# Shaping an antibody against a Providencia winged helix protein

The target is a winged helix-turn-helix domain-containing protein from Providencia, possibly just one domain of it.

Target sequence: MSKIQQVIFDDTILYDKESAKIINLLNTNEVATLTVPANECLSIVLKNSPEVTTQKQLFHEVWEAHGIPINSNTFYQNISIIRKAFKQLGYTPDVLITIPRRGIVISKNIDIKKVKNHHLSEKNHWQLSKNH

The site spans strands and loops that mix hydrophobic and charged side chains, and the binder is an antibody Fv.

Starting sequences: VH: DVQLQESGPSLVKPSQTLSLTCSVTGDSISRKAWSWIRKFPGNRLEYMGYVAANGNTYYNPSLKSRISITRDTSKNQYYLDLNSVTTEDTATYYCANFLGEYWGQGTLVTVSA VL: DIVLTQSPATLSVTPGNSVSLSCRASQSVDFFLHWYQQKSHESPRLLIKYASSRESGIPSRFSGSGSGTDFTLSINSVETEDFGMYFCQQNHGGSITFGGGTKLEIK

In silico complex, binder last:
Amino acid sequence: MSKIQQVIFDDTILYDKESAKIINLLNTNEVATLTVPANECLSIVLKNSPEVTTQKQLFHEVWEAHGIPINSNTFYQNISIIRKAFKQLGYTPDVLITIPRRGIVISKNIDIKKVKNHHLSEKNHWQLSKNH
Amino acid sequence: DVQLQESGPSLVKPSQTLSLTCSVTGDSISRKAWSWIRKFPGNRLEYMGYVAANGNTYYNPSLKSRISITRDTSKNQYYLDLNSVTTEDTATYYCANFLGEYWGQGTLVTVSA
Amino acid sequence: DIVLTQSPATLSVTPGNSVSLSCRASQSVDFFLHWYQQKSHESPRLLIKYASSRESGIPSRFSGSGSGTDFTLSINSVETEDFGMYFCQQNHGGSITFGGGTKLEIK
């Protein structure tokens, strides 16, 4: 089954799994890079949308299957990383909804579109810009 | 289905302000970016600007001292004001969403004395 | 500003033949390049977004390729309804510009 590679949120944010980047499509110099665990969490939640992705699935697939222990505090720090990255890019809706004791789901109020894969390379303009 | 429709005057005198309305149905304008584009005689397109979900605007630098794009989310409408027009502003004006997945029908505005 | 140069300005083709339309950017726009069609007396129509992603409802004979500064719109086996104007547009960085267009006409 094909994995999610690139996703557009409300026509304003592009997520690229391969590079772990989210990009403001209204100003493409504005980019946020996710940590490896946060990127994996987001990609799995997107793959399972609209179904809830359980905390157990995320703990296993992102950490435990790779021999890395995980706890709730570290898990929610990675969810916070995702939320902060979207806010940094001017995206004000909550992209992820936490369902207590069950897991994480993409908000139903967001228009999500899958797009054709594009490789983000060293030629990407924002890698050479001074946008911090 | 998302539909956009421009409305406003078809004739404007030089030095006046051109004011257009885009009415949007089938989607809320509050969460996305919405644009004005114009086509000059001779089939040349110009991206004029947009208003984003957070209320921020982008204006083409060639227009930025003359252009204002605003919205009224309660009416699901957004607006173009272009000040101090000249005959060079004669064009067909389109509203569209940010990437032009949906376009209005266009309205010809003639600037003439 | 990023200038998009489209070539040729006019392209004459017999229906059934294939064509390629060029869009060249004055500096890299990465993959933030889009293609539109505008037929006489119609509004523009989005064909290709992000260099190569065909918009829903667009026939598979349309395809886009390229990245950086050189982009191509290909129309495989041109049909009579394809004649009209074709524009590229970029939205890279804080800049949004259209190319000057290519007129596709019957030979």

Every structure and outcome here is computed, and none rests on a binding measurement. H: and L: mark the antibody's heavy and light chains, numbered sequentially, while target residues carry no prefix. Each mutant is compared with the parent sequence, the best design so far.

## 1. H:A52M and L:H92N

H:A52 grazes L26, and L:H92 hydrogen-bonds to T28. The mutant scores far below the parent sequence and is dropped. Its placement on the target is too uncertain to show which substitution is responsible.

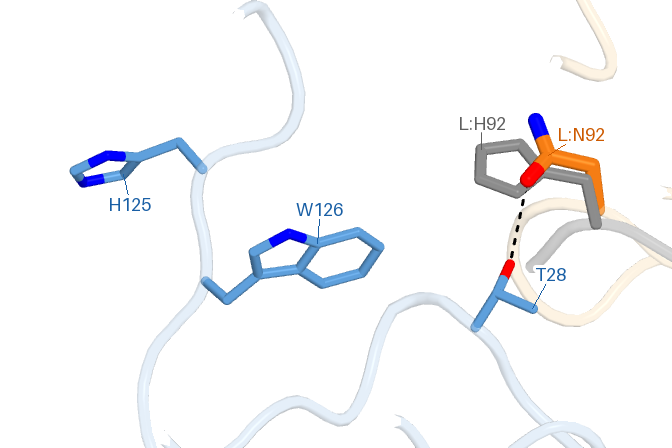
L:H92N near T28, H125 and W126, with the old side chain gray, the new one orange and target residues blue. In every panel, a dashed line is a polar contact in that particular model; the description keeps to bonds found in a majority of the models.

## 2. L:R54L

L:R54, in CDR-L2, has no lasting contact with the target. Leucine is predicted to be tolerated, without gain, so the parent sequence stays. It makes no stable contact either, which may explain the indifference.

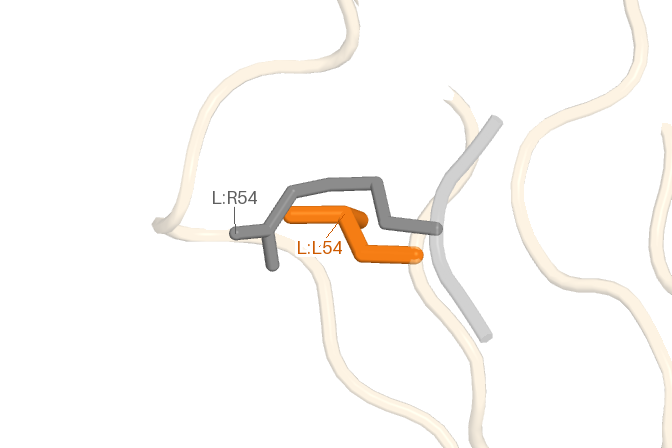
L:R54L, with no target residue close enough to draw.

## 3. H:L99T

H:L99 sits in CDR-H3 without consistently touching the target. Threonine is predicted to be advantageous and is kept. It rests against D11, while H:R31 gains packing against D10. A small polar side chain probably suits this acidic loop better than leucine.

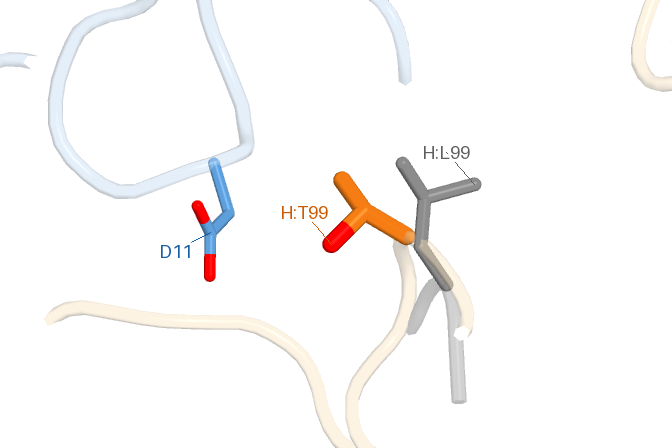
H:L99T beside D11.

## 4. H:K32R, H:T99L and L:S53A

H:K32 forms salt bridges with D11 and D111, H:T99 touches D11, and L:S53 hydrogen-bonds to the K116 backbone. The combination is computed to be unfavorable and is discarded.

The antibody shifts. Arginine retains the salt bridges but loses lysine's packing, leucine leaves D11, and alanine gives up the hydrogen bond. Undoing the helpful threonine plausibly contributes, though the effects are not separated.

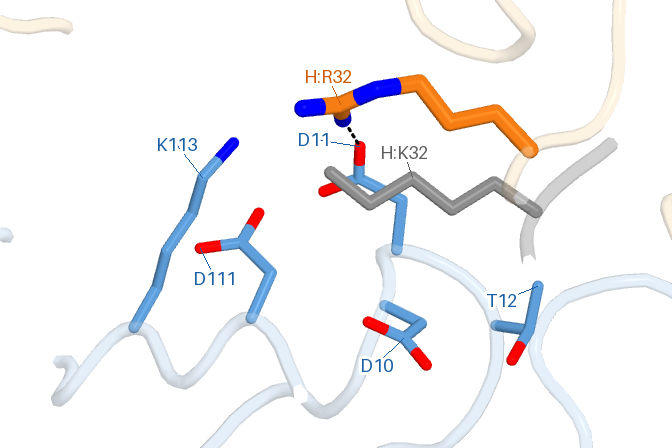
H:K32R among D10, D11, T12, D111 and K113.

## 5. H:K32G and L:S52K

Besides its salt bridges, H:K32 lies against D10 and near the like charge of K113. L:S52 has no regular partner. This mutant scores above the parent sequence and replaces it.

Glycine only brushes D10 and T12, while L:K52 meets H119 and forms a salt bridge with E122. H:N54 gains a hydrogen bond to the G90 backbone, and H:R31 loses its bond to N109. The benefit could come from the new charge pair, less crowding at the acidic loop, or both.

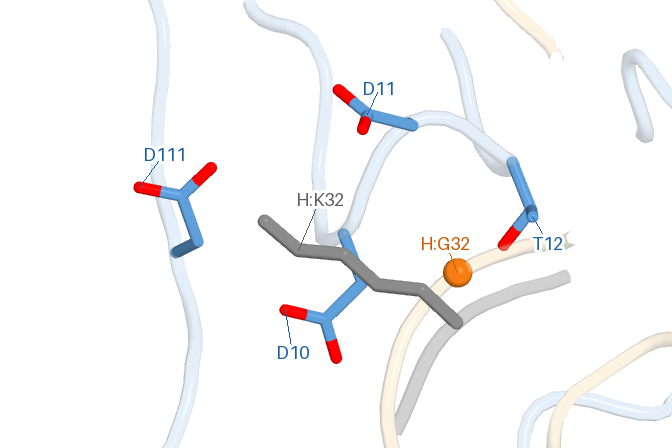
H:K32G near D10, D11, T12 and D111.

## 6. H:E101D

H:E101, in CDR-H3, forms a salt bridge with K113 close to the negative D11. Aspartate scores level with the parent sequence and is not adopted. The pose moves, but both the attraction and the repulsion persist, perhaps leaving the balance unchanged.

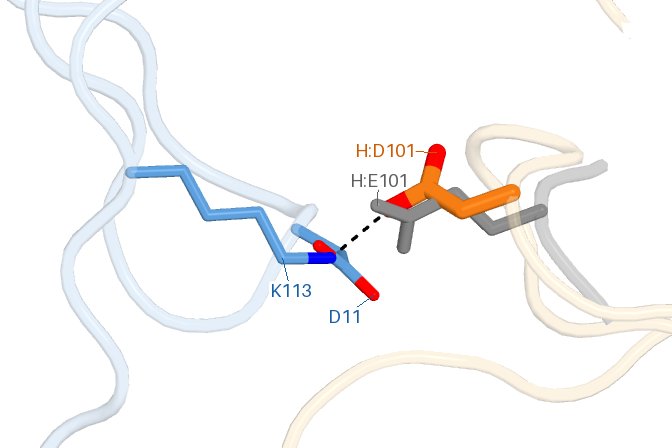
H:E101D with D11 and K113.

## 7. L:F31V and L:G93S

L:F31, in CDR-L1, lies against L14 and L120, and the backbone of L:G93, in CDR-L3, hydrogen-bonds to T28. The pair is predicted to be tolerated, leaving the parent sequence in place. Valine surrenders the ring's packing, while serine keeps the backbone bond and adds a hydrogen bond to N29. Loss and gain may cancel.

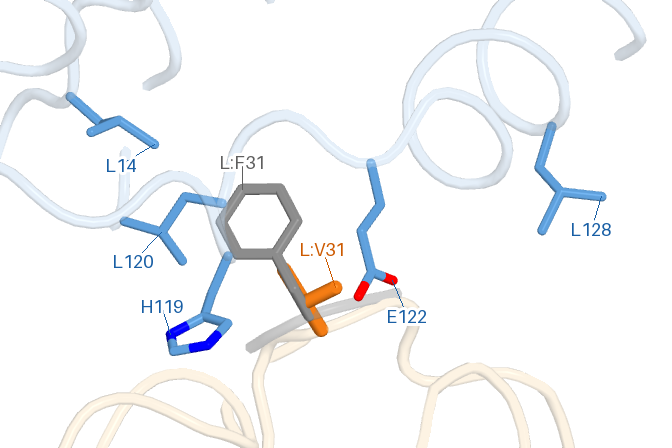
L:F31V with L14, L120, E122 and nearby target residues.

## 8. L:R54L

In the present parent sequence, L:R54 still lacks a settled contact. The substitution again scores about the same and is set aside. Leucine likewise fails to engage the target, the likely reason that little changes.

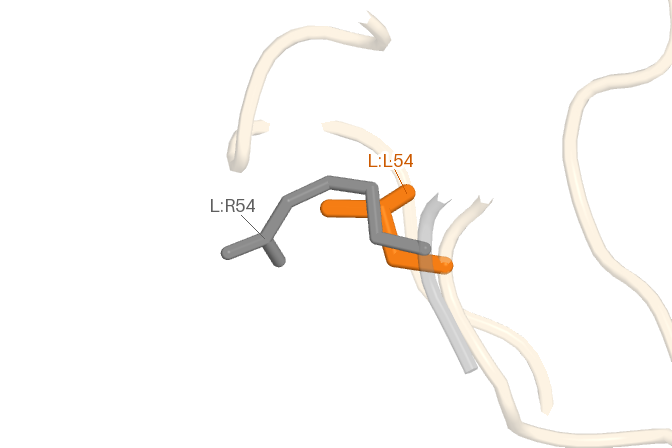
L:R54L, with no target residue within drawing range.

## 9. H:F98Y

H:F98, in CDR-H3, nestles against L25 and L26. Tyrosine is computed to be neutral and is not kept. It preserves that packing and hydrogen-bonds to the L25 backbone. Elsewhere, H:N97 gains a bond to D11, but H:Y50 and H:N54 lose theirs to the target backbone, and H:D27 approaches the like-charged D111. These changes seem to offset each other.

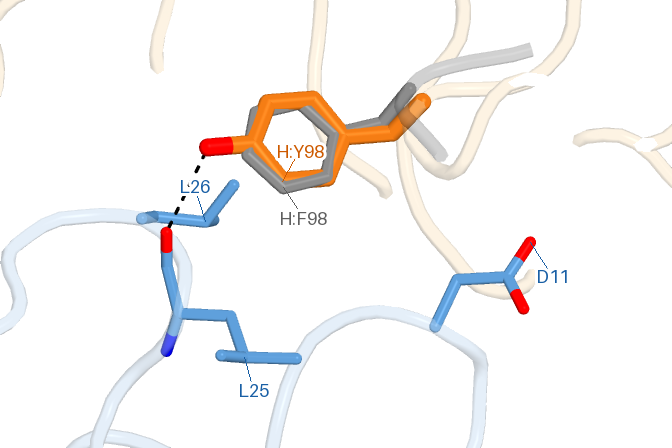
H:F98Y beside D11, L25 and L26.

## 10. H:A33P, L:F32M and L:H92D

H:A33 lightly touches T12 and L26, L:F32 presses against I23, L25 and T28, and L:H92 hydrogen-bonds to T28. The mutant is predicted to be severely damaging and is rejected.

No reliable arrangement emerges. Proline might distort CDR-H1, methionine lacks the flat ring, and aspartate introduces a negative charge. As in mutant 1, replacing L:H92 accompanies a steep fall, but neither case isolates it.

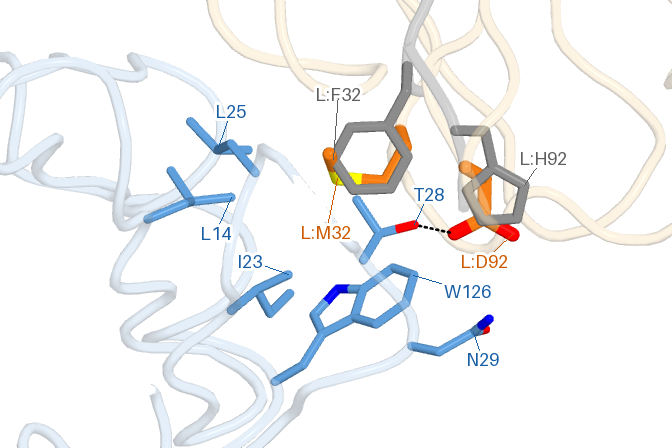
L:F32M and L:H92D with target residues including I23, L25, T28 and N29.

## 11. L:F31W and L:K52E

L:F31 contacts L14 and L120, while L:K52 touches H119 and pairs with E122. The mutant scores below the parent sequence, which is retained. Tryptophan keeps only L14, and glutamate settles against L120 without the salt bridge. Reversing the charge near E122 is a plausible cost, though the larger ring may also matter.

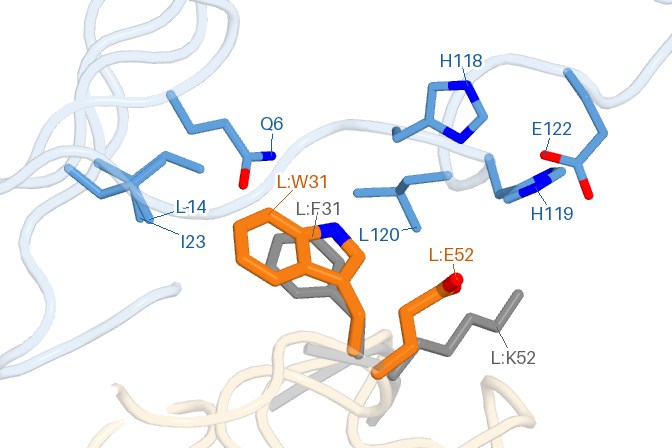
L:F31W and L:K52E with target residues including L14, H119, L120 and E122.

## 12. H:N97Y and L:G93V

H:N97 skims D11, and L:G93 bonds through its backbone to T28. The pair is computed to be strongly unfavorable and is dropped.

Tyrosine nevertheless packs against and hydrogen-bonds to D11, and valine keeps the T28 bond while touching N29. These contacts do not explain the result. Strain from bulkier residues in the loops is one possibility.

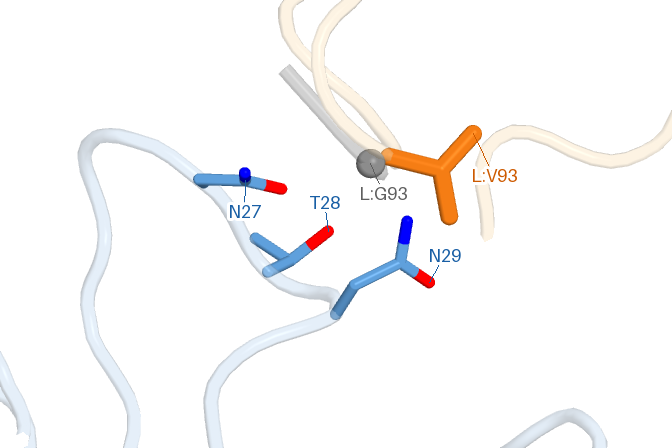
L:G93V beside N27, T28 and N29.

## 13. H:Y58G, L:S53A and L:R54L

H:Y58, in CDR-H2, and L:R54 have no persistent contacts, and L:S53 now only grazes V115 and K116. The combination is predicted to be advantageous, and all three substitutions carry forward.

L:L54 now leans on H118, alanine stays peripheral, and H:G58 remains unengaged. H:N97 gains a hydrogen bond to D11 as H:Y50 loses its bond to L26. Since L:R54L alone is neutral, the gain probably requires at least one of its companions.

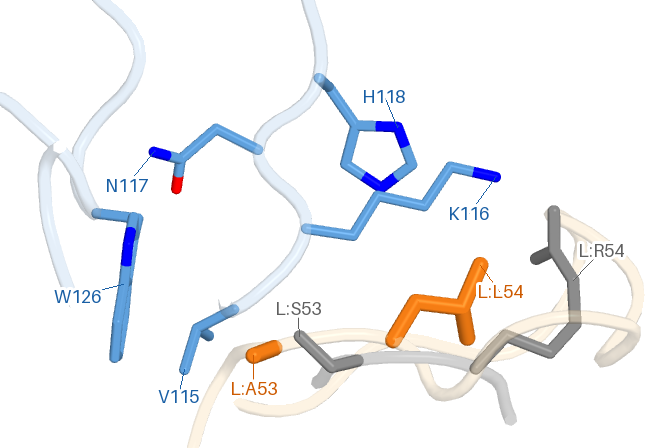
L:S53A and L:R54L near V115, K116, N117, H118 and W126.

## 14. H:G32R

H:G32 makes only glancing contact with D10 and T12. Arginine scores below the parent sequence, so glycine stays. The new side chain forms salt bridges with D11 and D111, and H:T99 gains a hydrogen bond to D11, but H:R31 loses its packing against D10. Accommodating a long charged residue here may cost more than its salt bridges return.

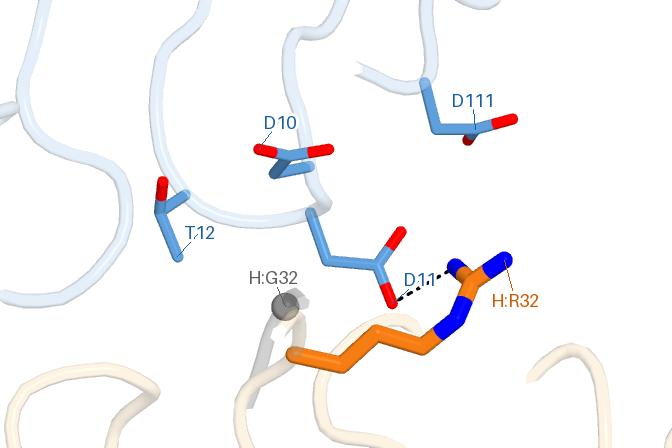
H:G32R among D10, D11, T12 and D111.

## 15. H:E101D and L:F31Y

H:E101 touches and pairs with K113, near D11, and L:F31 rests on L14. The mutant is computed to be favorable and becomes the parent sequence.

Tyrosine holds L14 and adds a hydrogen bond to D16, while aspartate keeps the salt bridge. H:T99 also bonds to D11, and L:K49 meets V115. Because H:E101D alone is neutral in an earlier background, the tyrosine hydroxyl is the likelier contributor, although the substitutions may cooperate.

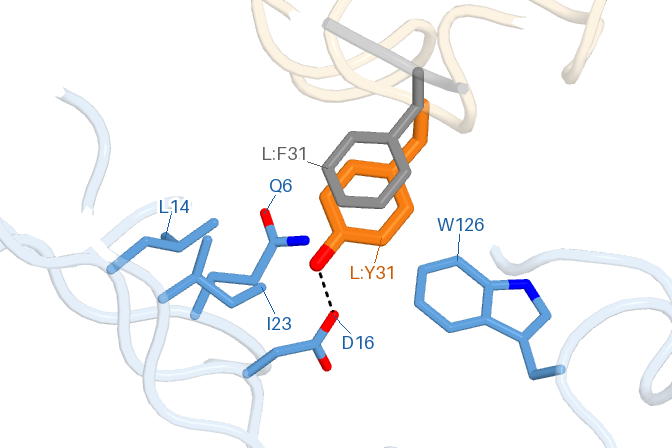
L:F31Y with Q6, L14, D16, I23 and W126.

## 16. L:Y31N

L:Y31 lies against L14 and hydrogen-bonds to D16. Asparagine is predicted to be damaging, and tyrosine is retained. Both contacts disappear, suggesting that asparagine, although polar, is too short to reach D16 and offers L14 little hydrophobic surface.

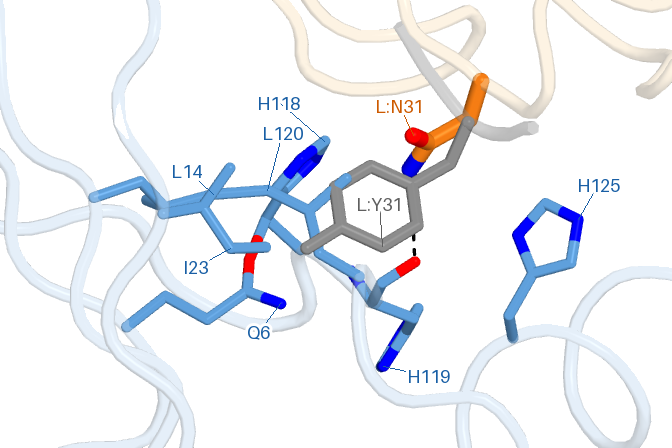
L:Y31N with target residues including Q6, L14, I23 and L120.

## The best design and what the target wants

Mutant 15 is the best overall and scores far above the start, with a confidently predicted interface. It carries H:K32G, H:Y58G, H:L99T, H:E101D, L:F31Y, L:S52K, L:S53A and L:R54L.

Final sequences: VH: DVQLQESGPSLVKPSQTLSLTCSVTGDSISRGAWSWIRKFPGNRLEYMGYVAANGNTGYNPSLKSRISITRDTSKNQYYLDLNSVTTEDTATYYCANFTGDYWGQGTLVTVSA VL: DIVLTQSPATLSVTPGNSVSLSCRASQSVDYFLHWYQQKSHESPRLLIKYAKALESGIPSRFSGSGSGTDFTLSINSVETEDFGMYFCQQNHGGSITFGGGTKLEIK

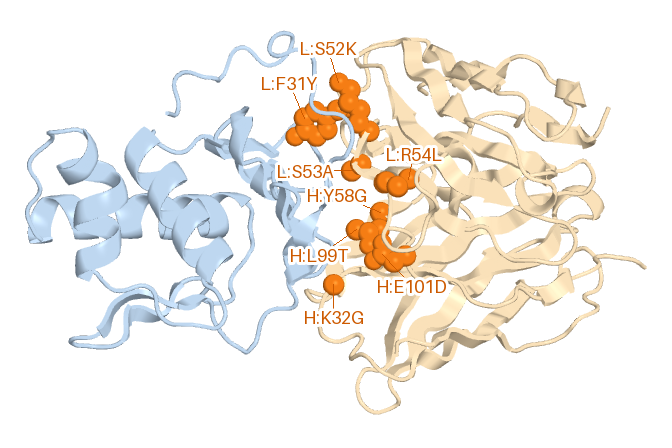
The final complex, with the target pale blue, the binder pale orange and side chains that differ from the start as orange spheres.

The predictions favor aromatic rings over the target's hydrophobic patch: H:F98 and H:Y50 at L26, L:F32 at I23 and L25, and L:Y50 at I8, L14 and L25. At its edge, L:Y31 combines packing against L14 with a hydrogen bond to D16. L:N91, L:H92 and L:G93 supply hydrogen bonds to the L25 backbone and T28.

Around D10 and D11, the models favor H:R31 followed by glycine, with the compact polar H:N97 and H:T99 bonding to D11. Either acidic side chain at H:101 can pair with K113, and L:K49 and L:L54 add packing against V115 and H118.

The predictions argue against arginine at H:32 and asparagine at L:31. Combined substitutions also suggest caution about replacing L:H92 or L:F32, making L:52 acidic, or enlarging H:N97 and L:G93 together. Extra salt bridges and hydrogen bonds do not by themselves ensure stronger predicted binding.